A lone phenylalanine sits on the loop between the helices of this binding site, with methionines, isoleucines and charged residues lining the helices on either side. The target is an accessory factor UbiK family protein from a Geminicoccaceae bacterium, and the binder is a 69-residue, two-helix minibinder. Every structure and effect on binding below is a computed estimate, presumably reasonable but never measured.

Target sequence: MNDPDNLVLALLRKLDQKTDAMRDEMNERFERIETDIRTIKDEMQVTTGMAMRAFGTNDAVNGLIKRMERFEKRLAEIETDRENSNGR

Starting binder: MSKKKAEKKAKELEEVIEEIGETAAAIIKNLKDFASNSSPKNKEELIKAVFKLFKKLFKLIDKALKILS

Here is the predicted structure of the unmutated complex.
């Protein structure tokens, strides 16, 4: 009977280690998402400054449109990375 | 953080990211409308809408960062 108690304790330790590893992975995923969103925020601050000057020419407005379309693409990549990194 | 709390956080974040995307699409639509419009009054309203949408965009970005903090 004593060997089953040692086995159960070893199994509980393995479960605890796996739980800690899952927590670390989730935290790392959220940290990557946060970094990406902060980068996007910085890019949108620049884009807002460009908007102040854009309404004088078609070329400037078209440039602003292209930057906003790139912003949309980055948002889609953030959603895809979140799902794919978890789903494998 | 528990798996259930992480799933709730991820759902809240996804909802905010969707609103960010919708706001960005609205900015793009107003910019395209500005480029094709000849009416000075309509162009002025489109400029106002674009800057209002940029302010909304930053509020949503900050909301997402708060969820992640």

Each trial changes the working design, meaning the best binder so far.

## Trial 1

What happens when the binder's first helix takes the change Ile17 to Leu?

The result is a predicted gain, and Leu17 is kept. Both side chains rest against target Glu79, so the contacts do not explain the difference. Leucine's greater preference for helices may contribute.

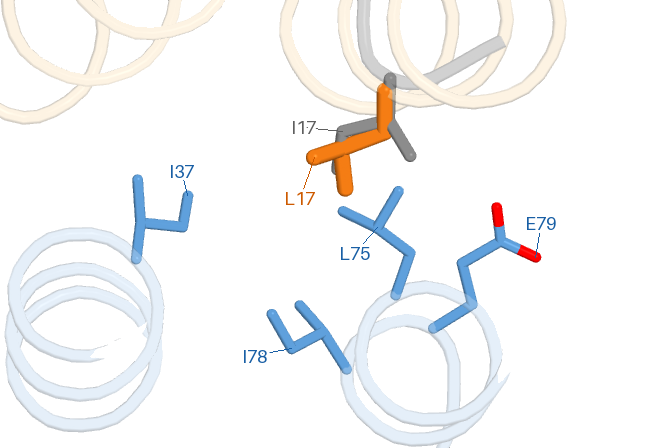
Ile17 to Leu, with the old side chain gray, the new one orange, and target Ile37, Leu75, Ile78 and Glu79 blue. These views use one predicted model apiece and draw its polar contacts as dashes; only those that persist from model to model count as bonds in the text.

## Trial 2

How does the second helix respond to Phe51 to Met, Leu65 to Trp and Leu68 to Asp?

A large predicted loss follows, and the variant cannot be placed reliably. Binder Phe51 had met target Ala51, Met52 and Phe55, the loop phenylalanine. Leu65 had met target Ile37 and Arg38, and Leu68 target Phe30, Ile33 and Glu34. Aspartate probably suits that last, greasy and acidic patch poorly, but no change is isolated.

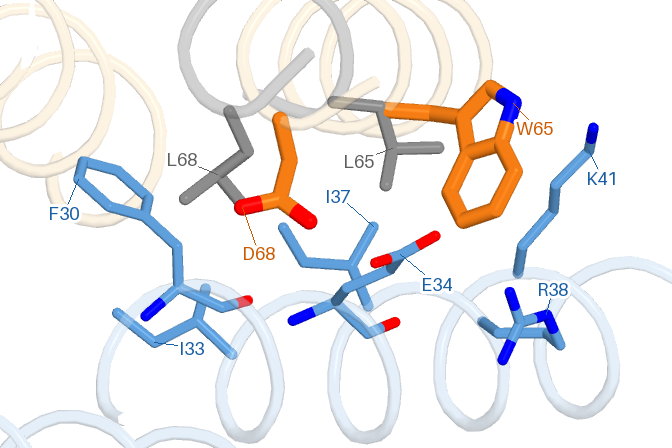
Leu68 to Asp and Leu65 to Trp near target Phe30, Ile33, Glu34 and Ile37.

## Trial 3

What does Phe58 to Met do in the second helix?

It brings a predicted gain and joins the working design. Methionine keeps the ring's contacts with target Met44 and Gln45 but leaves Lys41. Binder Phe54 now reaches target Met44, Thr48 and Ala51, so a flexible neighbor may let it settle, outweighing losses that include binder Ala25's backbone hydrogen bond to target Glu72.

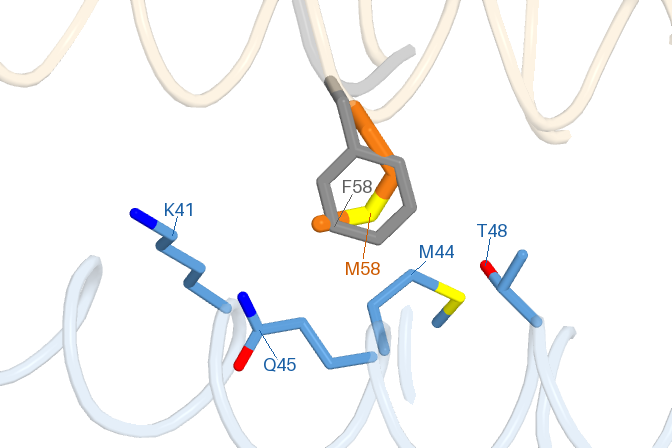
Phe58 to Met beside target Lys41, Met44, Gln45 and Thr48.

## Trial 4

What follows from Ala10 to Leu, Phe54 to Lys and Met58 to Ser?

The predicted loss is large, leaving no dependable binding arrangement. Ala10 had touched target Phe30, while Phe54 and Met58 covered the patch around target Met44. A charge and a small polar group plausibly strip away that hydrophobic cover, although Leu10 could share the blame.

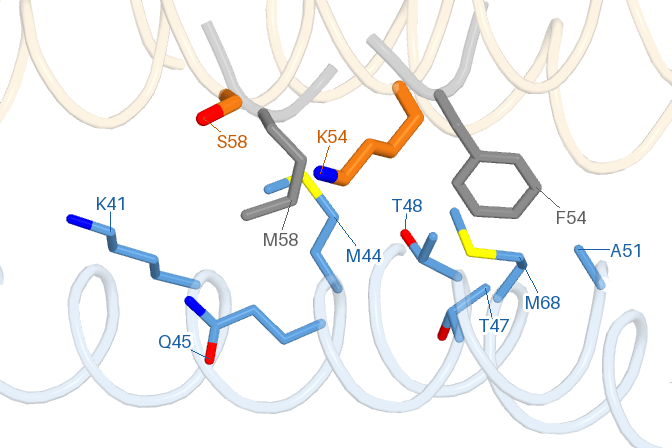
Phe54 to Lys and Met58 to Ser near target Met44, Gln45, Thr48 and Met68.

## Trial 5

How does Gly21 to Val fare in the first helix?

It gives a predicted loss. Glycine only grazes target Glu72 and Leu75, whereas valine sits against Leu75. However, binder Phe54 loses target Met44 and binder Ile61 loses target Phe71, suggesting that the added bulk shifts packing elsewhere.

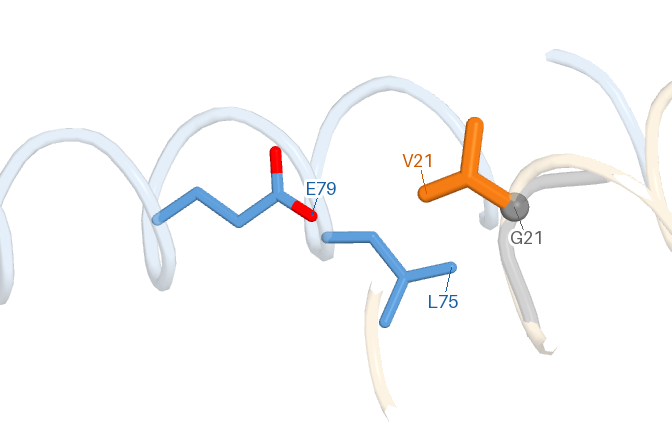
Gly21 to Val beside target Leu75 and Glu79.

## Trial 6

What is the effect of Leu13 to Ile, earlier in that helix?

The prediction is essentially unchanged, so Leu13 stays. Leucine brushes target Ile33 and Ile37, and isoleucine makes no consistent contact. There was probably little to lose.

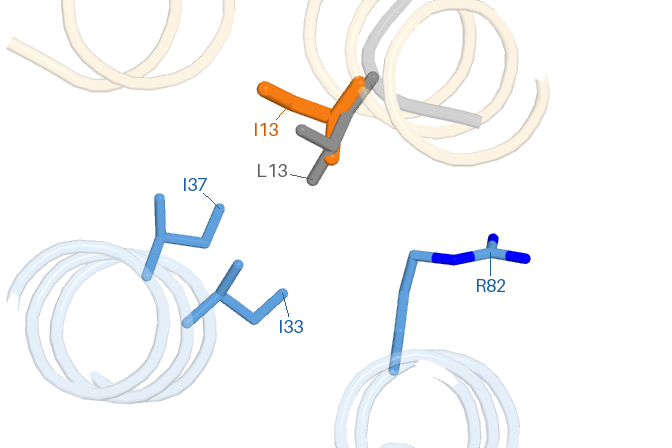
Leu13 to Ile near target Ile33, Ile37 and Arg82.

## Trial 7

What comes of Val50 to Glu in the second helix?

It is a predicted tie, and Val50 remains. Either residue lies against target Phe55. Glutamate may offer its methylene groups to the ring while keeping its charge in water.

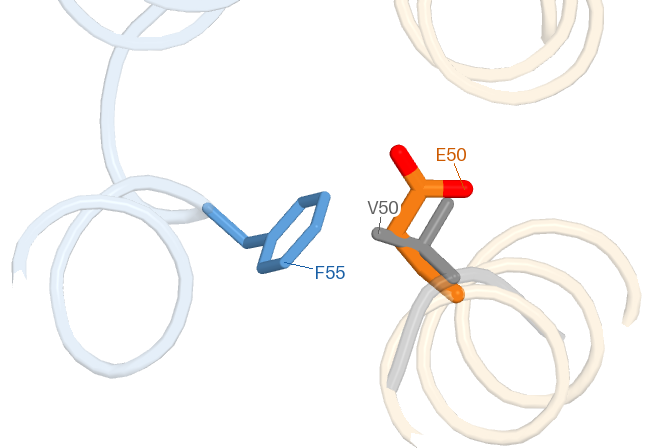
Val50 to Glu beside target Phe55.

## Trial 8

How do Ile20 to Tyr, Ala24 to Trp and Met58 to Leu work out together?

They produce a large predicted loss, with no trustworthy placement on the target. In the first helix, Ile20 had contacted target Phe71 and Leu75, and Ala24 the same Phe71. Big aromatic rings may crowd this spot, but their effect cannot be separated from replacing Met58 at target Met44 and Gln45.

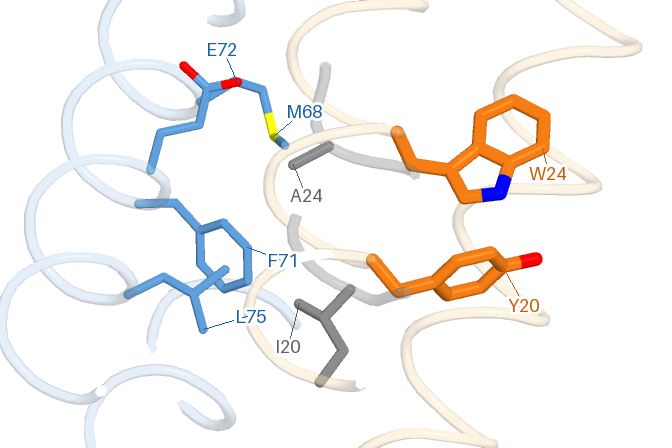
Ala24 to Trp and Ile20 to Tyr, overlaid on the earlier design's pose, near target Met68, Phe71, Glu72 and Leu75.

## Trial 9

What about Phe51 to Met, Phe54 to Gln and Met58 to Leu, along the second helix?

This set gives a large predicted loss. Met51 touches target Ala51 and Met52 but gives up Phe55. Gln54 retains target Met44 and Thr48 while losing Thr47, Ala51 and Met68, and Leu58 loses target Gln45. Thinner hydrophobic coverage is a likely cause, even though Ala25 regains its hydrogen bond.

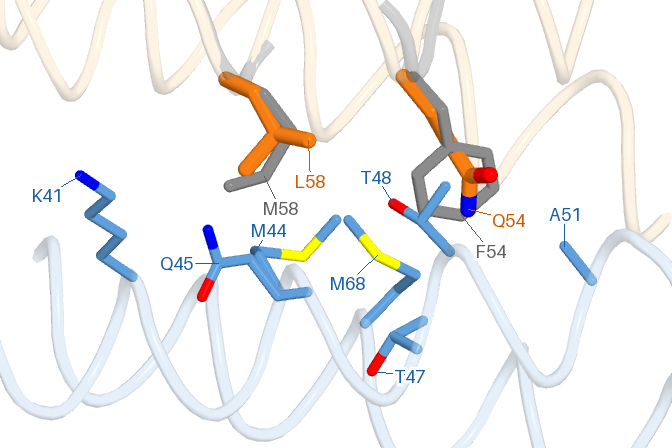
Phe54 to Gln and Met58 to Leu near target Met44, Gln45, Thr48 and Ala51.

## Trial 10

Where do Lys3 to Met, Lys9 to Ile and Ile27 to Phe, all in the first helix, lead?

They lead to a large predicted loss. Met3 picks up target Met26, while Ile9 and Phe27 keep target Phe30 and Met68, respectively. Yet binder Ala10, Phe54 and Leu57 lose target Phe30, Met68 and Met44, in that order. Phe27 might displace Phe54 from their shared partner, though it is not tested alone.

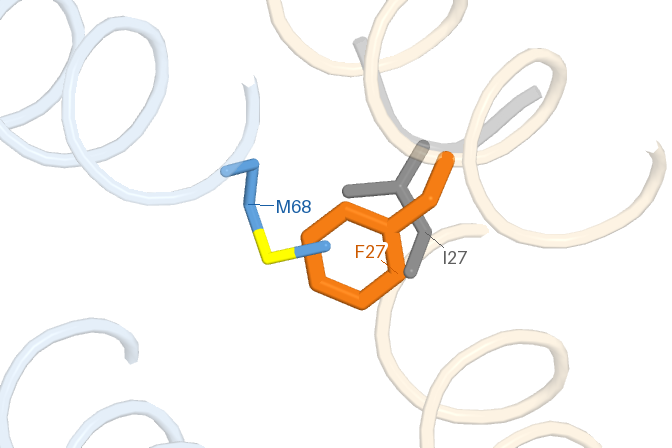
Ile27 to Phe beside target Met68.

## Trial 11

What does Ile61 to Asp do in the second helix?

Alone it causes a large predicted loss, and the complex becomes uncertain. Isoleucine had fitted among target Lys41, Met44 and Phe71, spanning both target helices. Burying a carboxylate there probably costs more than pairing with the lysine could repay.

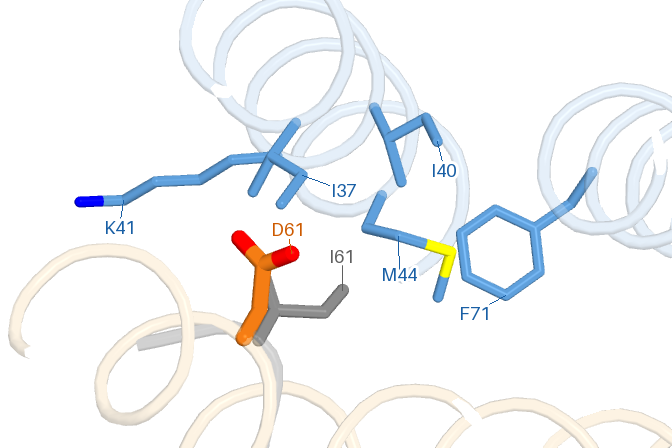
Ile61 to Asp among target Ile37, Ile40, Lys41, Met44 and Phe71.

## Trial 12

How does Leu31 to Ile fare, late in the first helix?

The outcome is a predicted loss. Leucine reaches target Phe55, Val61, Leu64 and Ile65, but isoleucine keeps only Leu64 and Ile65. Branching closer to the backbone seems to shorten its reach toward the loop.

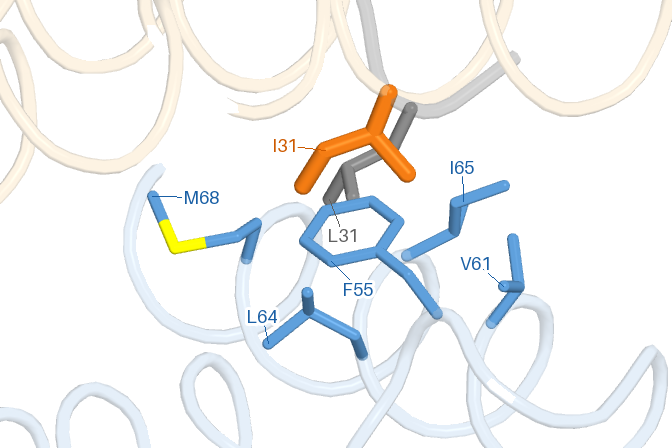
Leu31 to Ile among target Phe55, Val61, Leu64 and Ile65.

## Trial 13

What results from Glu14 to Ser, Ile28 to Leu and Leu57 to Arg?

Together they yield a predicted loss. Ser14 trades a salt bridge with target Arg82 for a hydrogen bond, and Leu28 adds target Ile65. Arg57 keeps target Met44 and Phe71, adds Met68, and hydrogen bonds to Thr47 and the Met44 backbone. These additions may not repay the missing salt bridge or the cost of a charge in oily surroundings.

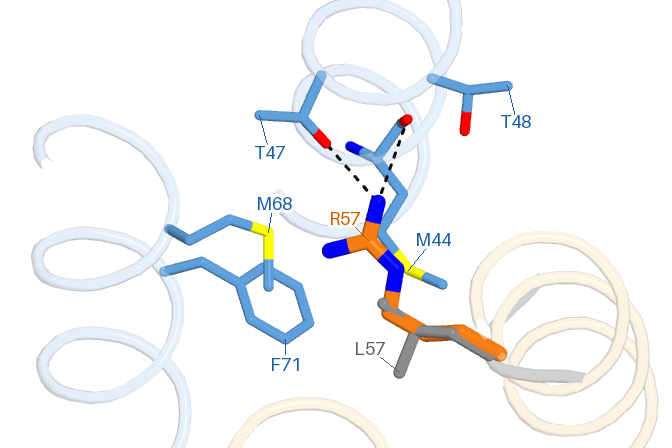
Leu57 to Arg among target Met44, Thr47, Met68 and Phe71.

## Trial 14

What happens with Leu65 to Phe, near the binder's end?

A large predicted loss results. The ring keeps target Ile37 and Arg38 and adds Glu34 and Lys41. Farther away, binder Ala10, Leu31 and Phe54 lose target Phe30, Val61 and Met44, respectively, as though the bulk levers the long interface out of alignment.

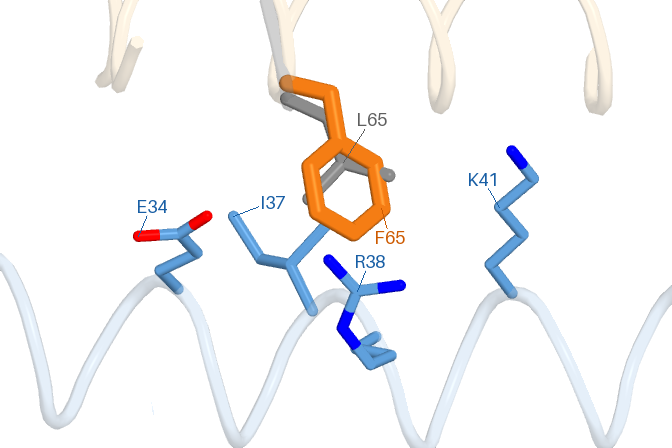
Leu65 to Phe beside target Glu34, Ile37, Arg38 and Lys41.

## Trial 15

How does the first helix take Ile20 to Met, Ala24 to Ser and Ala35 to Val?

There is a predicted gain, and all three are carried forward. Met20 preserves contact with target Phe71 and Leu75, while Ser24 stays on Phe71 and hydrogen bonds to target Glu72, as does Ala25's backbone. Val35 settles against target Asn58 and Val61, which alanine only skimmed. Modest additions may suit these surfaces, but the credit cannot be divided.

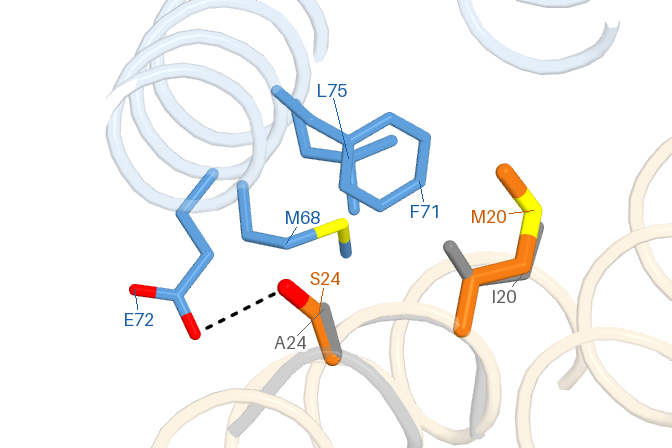
Ala24 to Ser and Ile20 to Met near target Met68, Phe71, Glu72 and Leu75.

## Trial 16

What do Lys5 to Glu, Ile47 to Ser and Phe54 to Leu do together?

They earn a predicted gain and are kept. Position 5 remains off the interface, Ser47 still meets target Phe55, and Leu54 only lightly touches the target Met44 patch that phenylalanine covered. Binder Lys43 and the Val35 backbone gain hydrogen bonds to target Asn58, while Ser24 loses its bond to target Glu72. Smaller side chains may allow closer seating near the loop, although the changed residues' own contacts do not explain the gain.

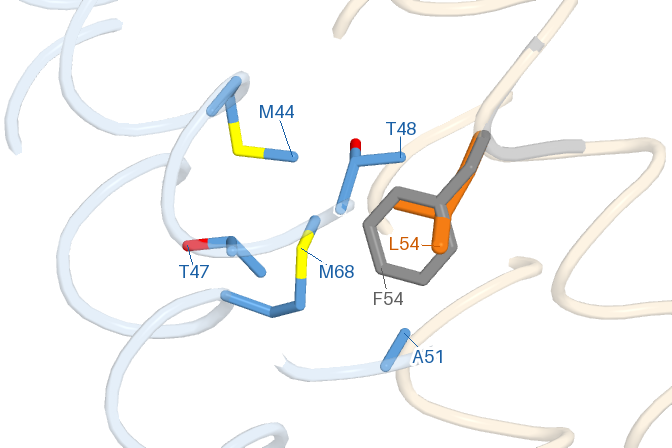
Phe54 to Leu near target Met44, Thr47, Thr48, Ala51 and Met68.

## What the predictions favor

The best design comes from trial 16 and carries Glu5, Leu17, Met20, Ser24, Val35, Ser47, Leu54 and Met58. It shows a large predicted gain over the start, with a confidently modelled interface.

Final binder: MSKKEAEKKAKELEEVLEEMGETSAAIIKNLKDFVSNSSPKNKEELSKAVFKLLKKLMKLIDKALKILS

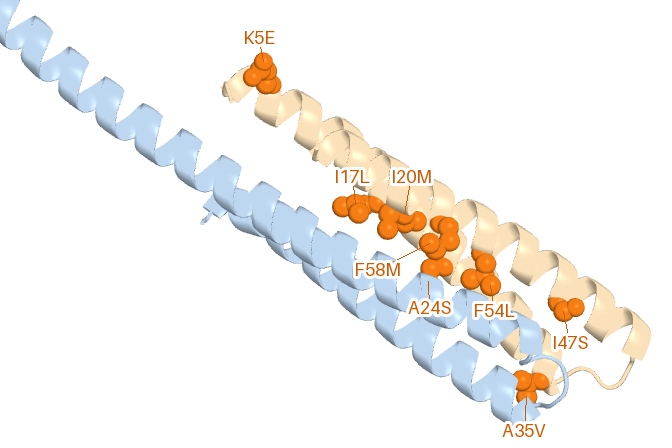
The final complex, with the target pale blue, the binder pale orange and side chains that differ from the start as orange spheres.

The predictions favor a long, mostly hydrophobic face of moderately sized side chains. Single changes support binder Leu17 by target Glu79, flexible Met58 and nonpolar Ile61 on target Met44, Leu31 reaching target Phe55, and Leu65 on target Ile37. Binder Phe34 and Phe51 also surround the loop phenylalanine, Met20 and Leu57 meet target Phe71, and Leu68 covers target Phe30.

Polar contacts complete the modelled fit: binder Glu14, Lys32 and Asp62 pair with target Arg82, Glu69 and Lys41, and hydrogen bonds reach target Asn58 and Glu72. Grouped changes suggest, less firmly, a small residue at binder position 24 and nonpolar ones at 54 and 57.

The predictions disfavor aspartate at binder position 61, added bulk at 21 or 65, and isoleucine at 31. A new local contact can accompany an overall predicted loss, so each change is best judged by the fit along the whole interface.